Researcher: The starting design is a 112-residue nanobody against a DinB-like domain-containing protein from Bacteroidota.

Target: MNIKKVEQQTIDVISQWQSDLNNFSMEQLLQKPAENSWSIGQVYIHLWMAAKGFFFKNIQRIATNDEKVKNGGSKTFSGYAVYIFGTMPSIKIEMPTSVSVQPNQPESKEQLIARMEEVKTMVHQAAAILPSLNSNAKVKHPFLGYLSAAEWFRLCIMHFNHHIQQKQRIKNHFGF

Nanobody: EVQLVESGGGLVQAGGSLRLSCVASGITISKNRLAWYRQPPGNERDWVATIIRIVTFYADSVKGRFTVSRDNAKNTLYLQMNSLEPEDTATYYCWDNTNKIWGQGTLVTVSS

The predicted pose of the binder on its target:
């Protein structure tokens, strides 16, 4: 994996999500197309929660020799497919808990801007330390199997890319 | 020979501050993966903080109160400990993960 290339691509995708925030009012960010559907604001919160609480948390576990870290282990068949194609096929793979089903609404536009900046900082920090980490040190993903820090790092861009279509569907629903 | 030597421990009142030092000799630690661990009396050794290059990580129990840093010119790792609580009482150890070397430890006692 070319760490610098993936880092830049991830920053570019997040920056596009940030730039799109300039095009939404707070009312637009909070609108849900249906009661059991997410608003655009909730999609932003979900992206932040998955990055901070799942992908980069597991990179931190590897960097700090957490008890969940195993030396060795393999991906599942689904895991190999995800990394071969570079795409996430379903929301189940992103976050295996029910929390991802209905994220909190954002409190403000400023909160979303700050959270996207926080994710960009985590991307830069992770990229800087990846060469120092043992590639055999892994943390288990419930559906993808044992993933190295580099593999957890690559999930961030896949996850942001996965949700682009969802954002577009909500925009089209309301005519933004 | 290769050593990590901690210093700066002692007795301090709750709410106080201490700065721990870990001086390396026989190796250069400027690019190494370094950490602080602590062992409270009668308990297992717990992770406190890690520094890799310029990136730092902290245990939840110390986040916002402790700061890990290094001074490459002095070949020294630091732990600045602020707003100390009695639960911070422990022997503090420097760990060089790159070379798999522990320091000897320095005792910190926080009184109420």

How does it sit?

Modeller: All structures and binding outcomes here are computed, not measured. Numbering is sequential along each chain. The nanobody covers two helical stretches of the target, Gln60 to Thr64 and Gln125 to Ser132, and the adjoining loop residues Asn65 and Leu133.

In CDR1, Arg33 hydrogen-bonds to target Asn65 and the backbone of Ile62 and Ala63, and rests against Ala63 and Leu133. In CDR2, Ile52 meets target Ala63 and Ile129, Val55 meets Gln125 and Ile129, and Phe57 spans Gln60, Ala63, Thr64 and Ile129. CDR2's Thr50 and framework Trp47 lie against target Thr64, while CDR3's Asn97 hydrogen-bonds to Asn65.

Researcher: What do the nanobody mutations Arg33→Lys and Phe57→Leu do?

Modeller: Predicted binding is much weaker, and no reliable pose emerges. Lysine keeps the charge but lacks arginine's branched hydrogen-bonding head, and leucine offers less surface than the ring. Either could be responsible.

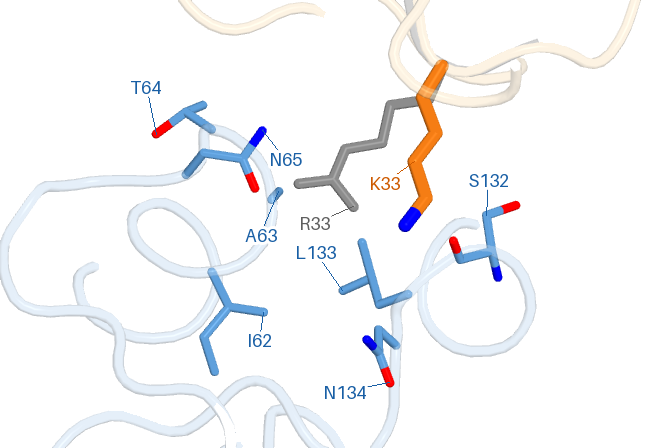
Arg33→Lys overlaid on the earlier pose near target Ile62, Ala63 and Asn65, with the old side chain gray, the new orange and the target blue. In every panel, a dashed line is a polar contact in that particular model; the text follows the consensus of the predictions, so the two can differ.

Researcher: And Arg33→Trp, Val55→Leu and Phe57→Tyr?

Modeller: This variant is expected to be a far weaker binder. Its placement is uncertain, but three contacting side chains grow at once, which may crowd the target's helices.

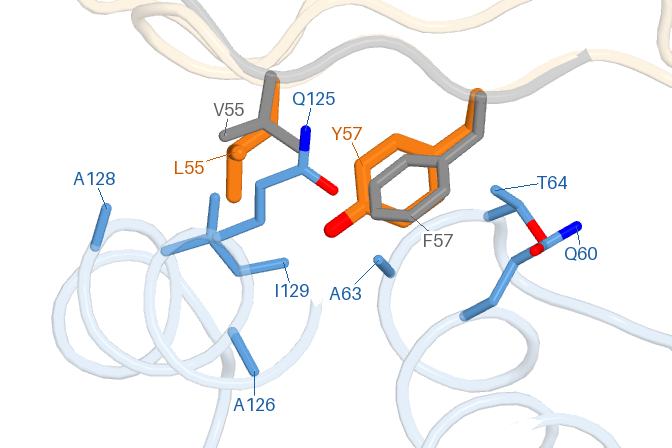
Phe57→Tyr and Val55→Leu overlaid on the earlier pose near target Gln60, Thr64, Gln125 and Ile129.

Researcher: What about Arg33→Asn with Val55→Leu?

Modeller: It is far inferior by the score, with no trustworthy pose. Asparagine may be too short to reach arginine's partners, though leucine could also contribute.

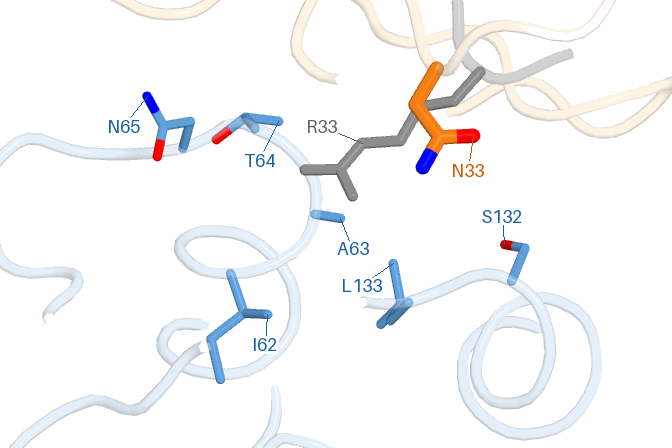
Arg33→Asn near target Ile62, Ala63, Asn65 and Leu133.

Researcher: How do Arg53→Lys and Ile54→Ser fare in CDR2?

Modeller: They are predicted to boost binding, and the variant becomes the running best. Arg53 only grazes target Ala128, whereas Lys53 hydrogen-bonds to its backbone. Neither residue at 54 makes a lasting contact. The new bond may help, as may replacing an unused hydrophobic side chain with a polar one.

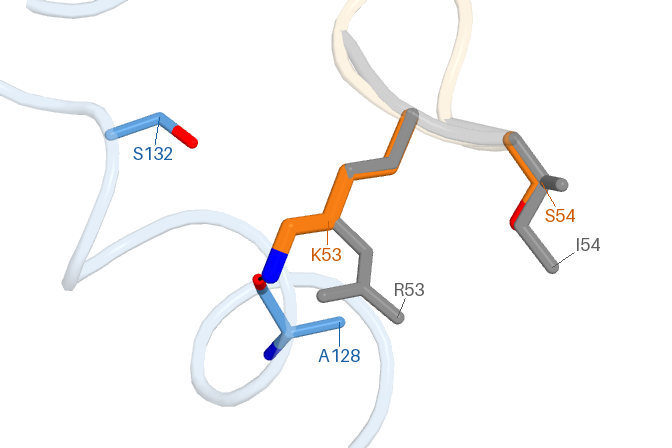
Arg53→Lys and Ile54→Ser near target Ala128 and Ser132.

Researcher: What happens on adding Asn32→Gly, Arg33→Tyr and Thr98→Asn?

Modeller: Predicted binding is stronger, so all three carry forward. In the preceding design, Arg33 bonds to the backbone of target Ala63 and lies against Ser132 and Leu133. Tyr33 keeps all that and also packs against Ala63, although the nanobody's Ile52 loses that residue. A ring with a hydroxyl plausibly suits a site offering both nonpolar surface and a backbone partner. Positions 32 and 98 have no steady contact before or after, but indirect effects cannot be excluded.

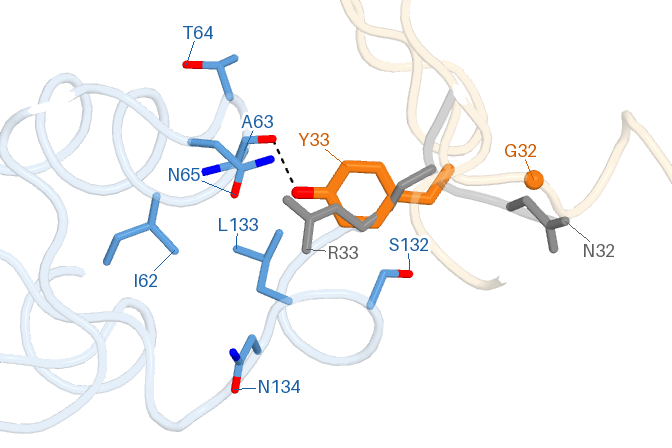
Arg33→Tyr and Asn32→Gly near target Ala63, Ser132 and Leu133.

Researcher: How about Tyr33→Pro, Phe57→His and Asn97→Asp?

Modeller: They are predicted to diminish binding sharply, leaving no dependable pose. Proline cannot supply tyrosine's bond to target Ala63, histidine makes the ring at 57 smaller and more polar, and aspartate adds charge near target Asn65.

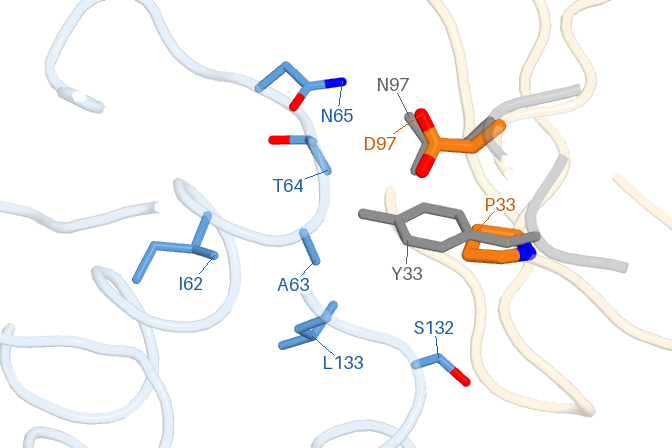
Tyr33→Pro and Asn97→Asp overlaid on the earlier pose near target Ala63, Asn65 and Leu133.

Researcher: And Thr50→Ser with Tyr58→His?

Modeller: By the score, this is far inferior to the running best, and its pose is unresolved. Thr50 only brushes target Ala63 and Thr64, and Tyr58 brushes Gln60, so the contacts don't explain the drop.

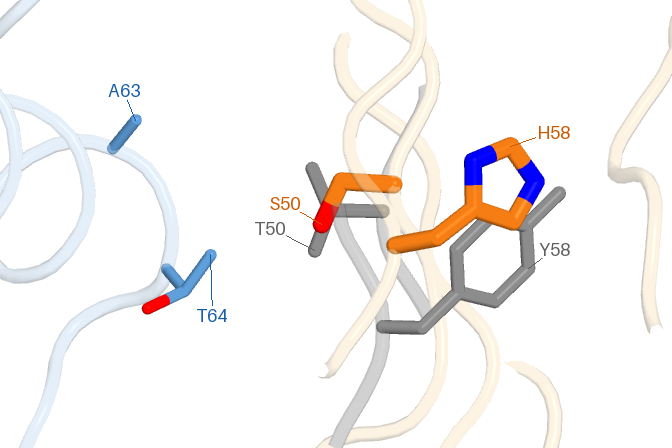
Thr50→Ser and Tyr58→His, with target Ala63 and Thr64.

Researcher: What comes of Thr50→Asp, Ile52→Met and Phe57→Ser?

Modeller: Predicted binding is far weaker, without a credible pose. Serine removes a ring that covers both target helices, aspartate brings charge beside Ala63 and Thr64, and methionine replaces a branched contact with Ile129 by a flexible chain. Any of these might cost packing.

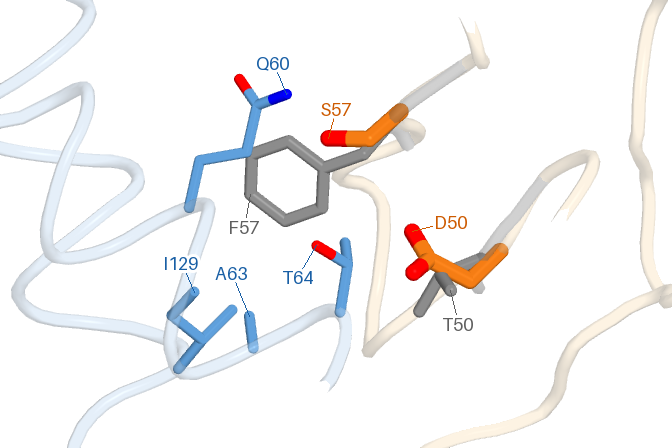
Phe57→Ser and Thr50→Asp overlaid on the earlier pose near target Gln60, Ala63, Thr64 and Ile129.

Researcher: What about Ile29→Val, Ser30→Glu and Lys31→Thr in CDR1?

Modeller: This is expected to be a stronger binder, and it becomes the running best. None of these positions steadily touches the target, before or after, and Lys53 even loses its bond to target Ala128. Contacts don't account for the gain; loop shape or the more negative charge might.

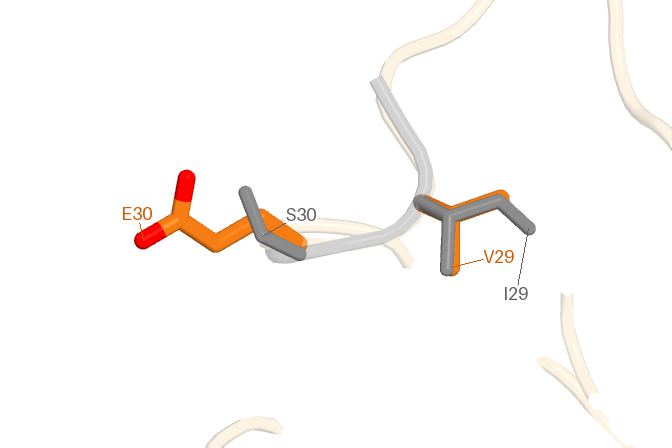
Ile29→Val and Ser30→Glu, with no target residue close enough to draw.

Researcher: And Val55→Leu with Trp95→Arg?

Modeller: The pair is predicted to diminish binding greatly. Leu55 keeps valine's partners, target Gln125 and Ile129, while Arg95 in CDR3 gives up tryptophan's light touch on Asn65. Elsewhere, Phe57 loses target Ala63 and Ile129, and Asn97 loses its bond to Asn65. Either mutation may shift how the nanobody sits.

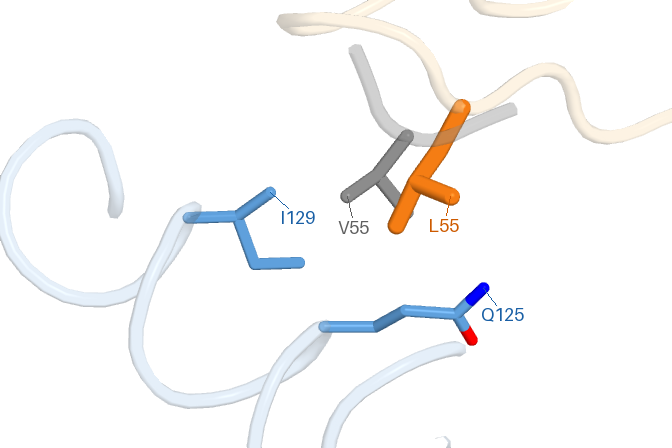
Val55→Leu near target Gln125 and Ile129.

Researcher: What about the reversions Gly32→Asn, Tyr33→Arg and Lys53→Arg?

Modeller: Predicted binding is much weaker. Arg33 bonds to the backbone of target Ile62 as well as Ala63, but loses tyrosine's packing against Ser132. Position 32 stays out of contact, and 53 still only skims target Ala128 and Ser132. Thr50 and Ile52 even regain packing against target Thr64 and Ala63, respectively. Added contacts need not mean a better design, and the result supports the three replaced residues only as a group.

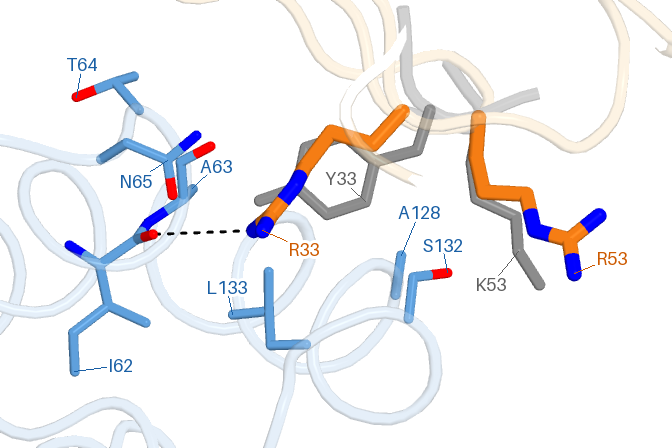
Tyr33→Arg and Lys53→Arg near target Ile62, Ala63, Ala128 and Ser132.

Researcher: How does Ile52→Trp with Val55→Ser do?

Modeller: It is expected to be a much weaker binder, and cannot be placed reliably. Both original residues lie against target Ile129, where tryptophan may be too bulky and serine too small and polar.

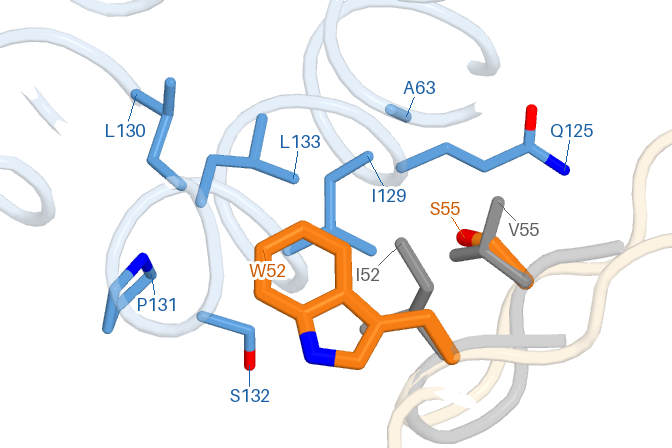
Ile52→Trp and Val55→Ser overlaid on the earlier pose near target Gln125, Ile129 and Ser132.

Researcher: And Tyr33→Phe, Ile52→Phe and Val55→Glu?

Modeller: That variant is far inferior by the score, again without a settled pose. Phe33 has no hydroxyl to offer target Ala63, while the other mutations bring bulk and charge beside hydrophobic Ile129. The hydroxyl's own worth is not isolated.

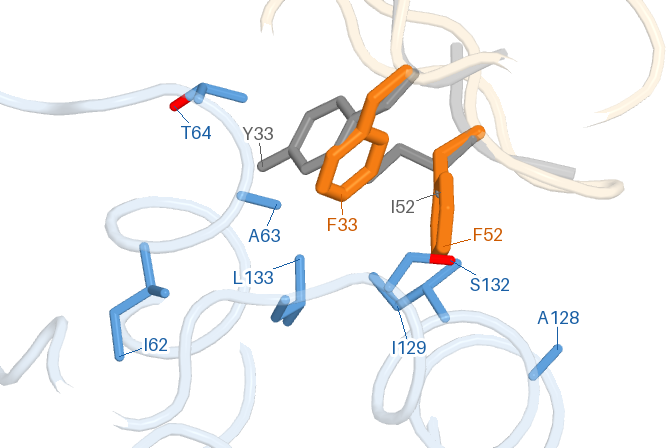
Tyr33→Phe and Ile52→Phe overlaid on the earlier pose near target Ala63, Ile129 and Leu133.

Researcher: What do Tyr33→Gln, Ile52→Leu and Lys53→Val give?

Modeller: Much weaker predicted binding, and an uncertain pose. Glutamine can hydrogen-bond but lacks the flat ring that meets target Ala63, Ser132 and Leu133. The altered shapes at 52 and 53 may matter too.

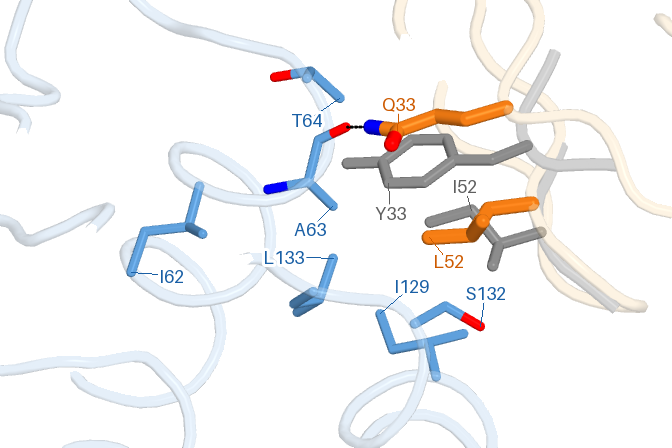
Ile52→Leu and Tyr33→Gln near target Ala63, Ile129, Ser132 and Leu133.

Researcher: How about Ile52→Leu with Phe57→Met?

Modeller: These are predicted to diminish binding. Leu52 keeps target Ile129 and gains Ser132, while Tyr33 loses Ser132. Met57 retains target Gln60, Ala63 and Thr64 but misses Ile129. Hydrophobic replacements seem able to preserve the pose here without bridging the helices as phenylalanine does.

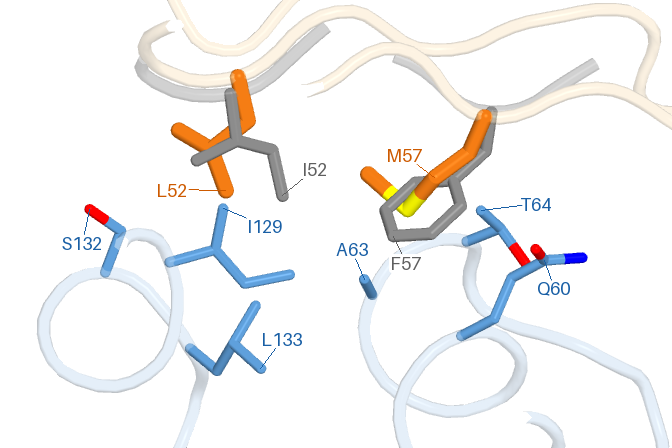
Phe57→Met and Ile52→Leu near target Gln60, Thr64, Ile129 and Ser132.

Researcher: And Thr50→Leu, Lys53→Ala and Phe57→Tyr?

Modeller: Expect a far weaker binder. Leu50 presses on target Ala63 and Thr64, which threonine only brushes, while Tyr57 loses both and keeps Gln60 and Ile129. Ala53 lightly touches target Ala128 and Ile129, where lysine skims Ala128 and Ser132. Ile52 gains Ser132, but Asn97's bond to Asn65 disappears. The larger leucine may displace the ring, or the ring's new hydroxyl may fit poorly.

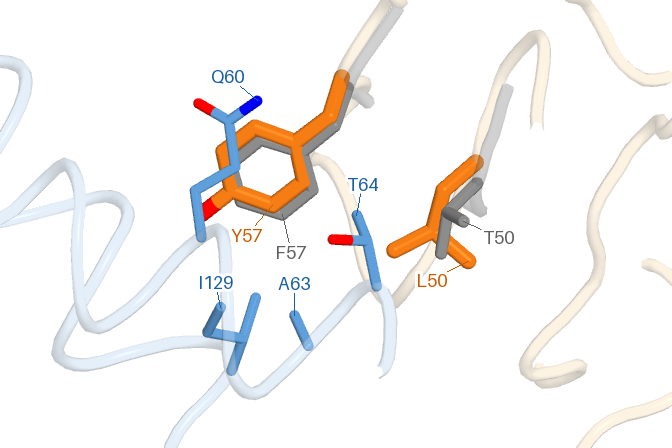
Phe57→Tyr and Thr50→Leu near target Gln60, Ala63, Thr64 and Ile129.

Researcher: Which design is best overall?

Modeller: The one combining Ile29→Val, Ser30→Glu, Lys31→Thr, Asn32→Gly, Arg33→Tyr, Arg53→Lys, Ile54→Ser and Thr98→Asn. Its interface is confidently modelled, and predicted binding is far stronger than at the start.

Final nanobody: EVQLVESGGGLVQAGGSLRLSCVASGITVETGYLAWYRQPPGNERDWVATIIKSVTFYADSVKGRFTVSRDNAKNTLYLQMNSLEPEDTATYYCWDNNNKIWGQGTLVTVSS

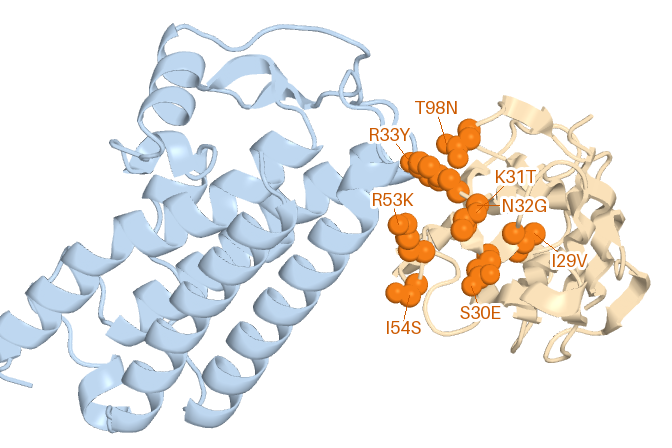
The final complex, with the target pale blue, the nanobody pale orange and side chains that differ from the start as orange spheres.

Researcher: So what does this target want from a binder?

Modeller: The predictions favor close packing across its two helices, with hydrogen bonds alongside. At nanobody position 33, they favor tyrosine, bonding to the target's Ala63 backbone and covering Ala63, Ser132 and Leu133. They favor phenylalanine at 57, bridging from target Gln60, Ala63 and Thr64 to Ile129, with the branched hydrophobic Ile52 and Val55 also against Ile129. Trp47 supplies aromatic packing against target Thr64, and Asn97 a neutral hydrogen-bonding partner for Asn65.

They disfavor variants that add bulk, charge or polarity around Ile129, replace Phe57, or disturb Thr50 or Trp95, while positions 29 to 32, 53, 54 and 98 have room for change. Every variant combines mutations, so these preferences for individual residues remain inferences.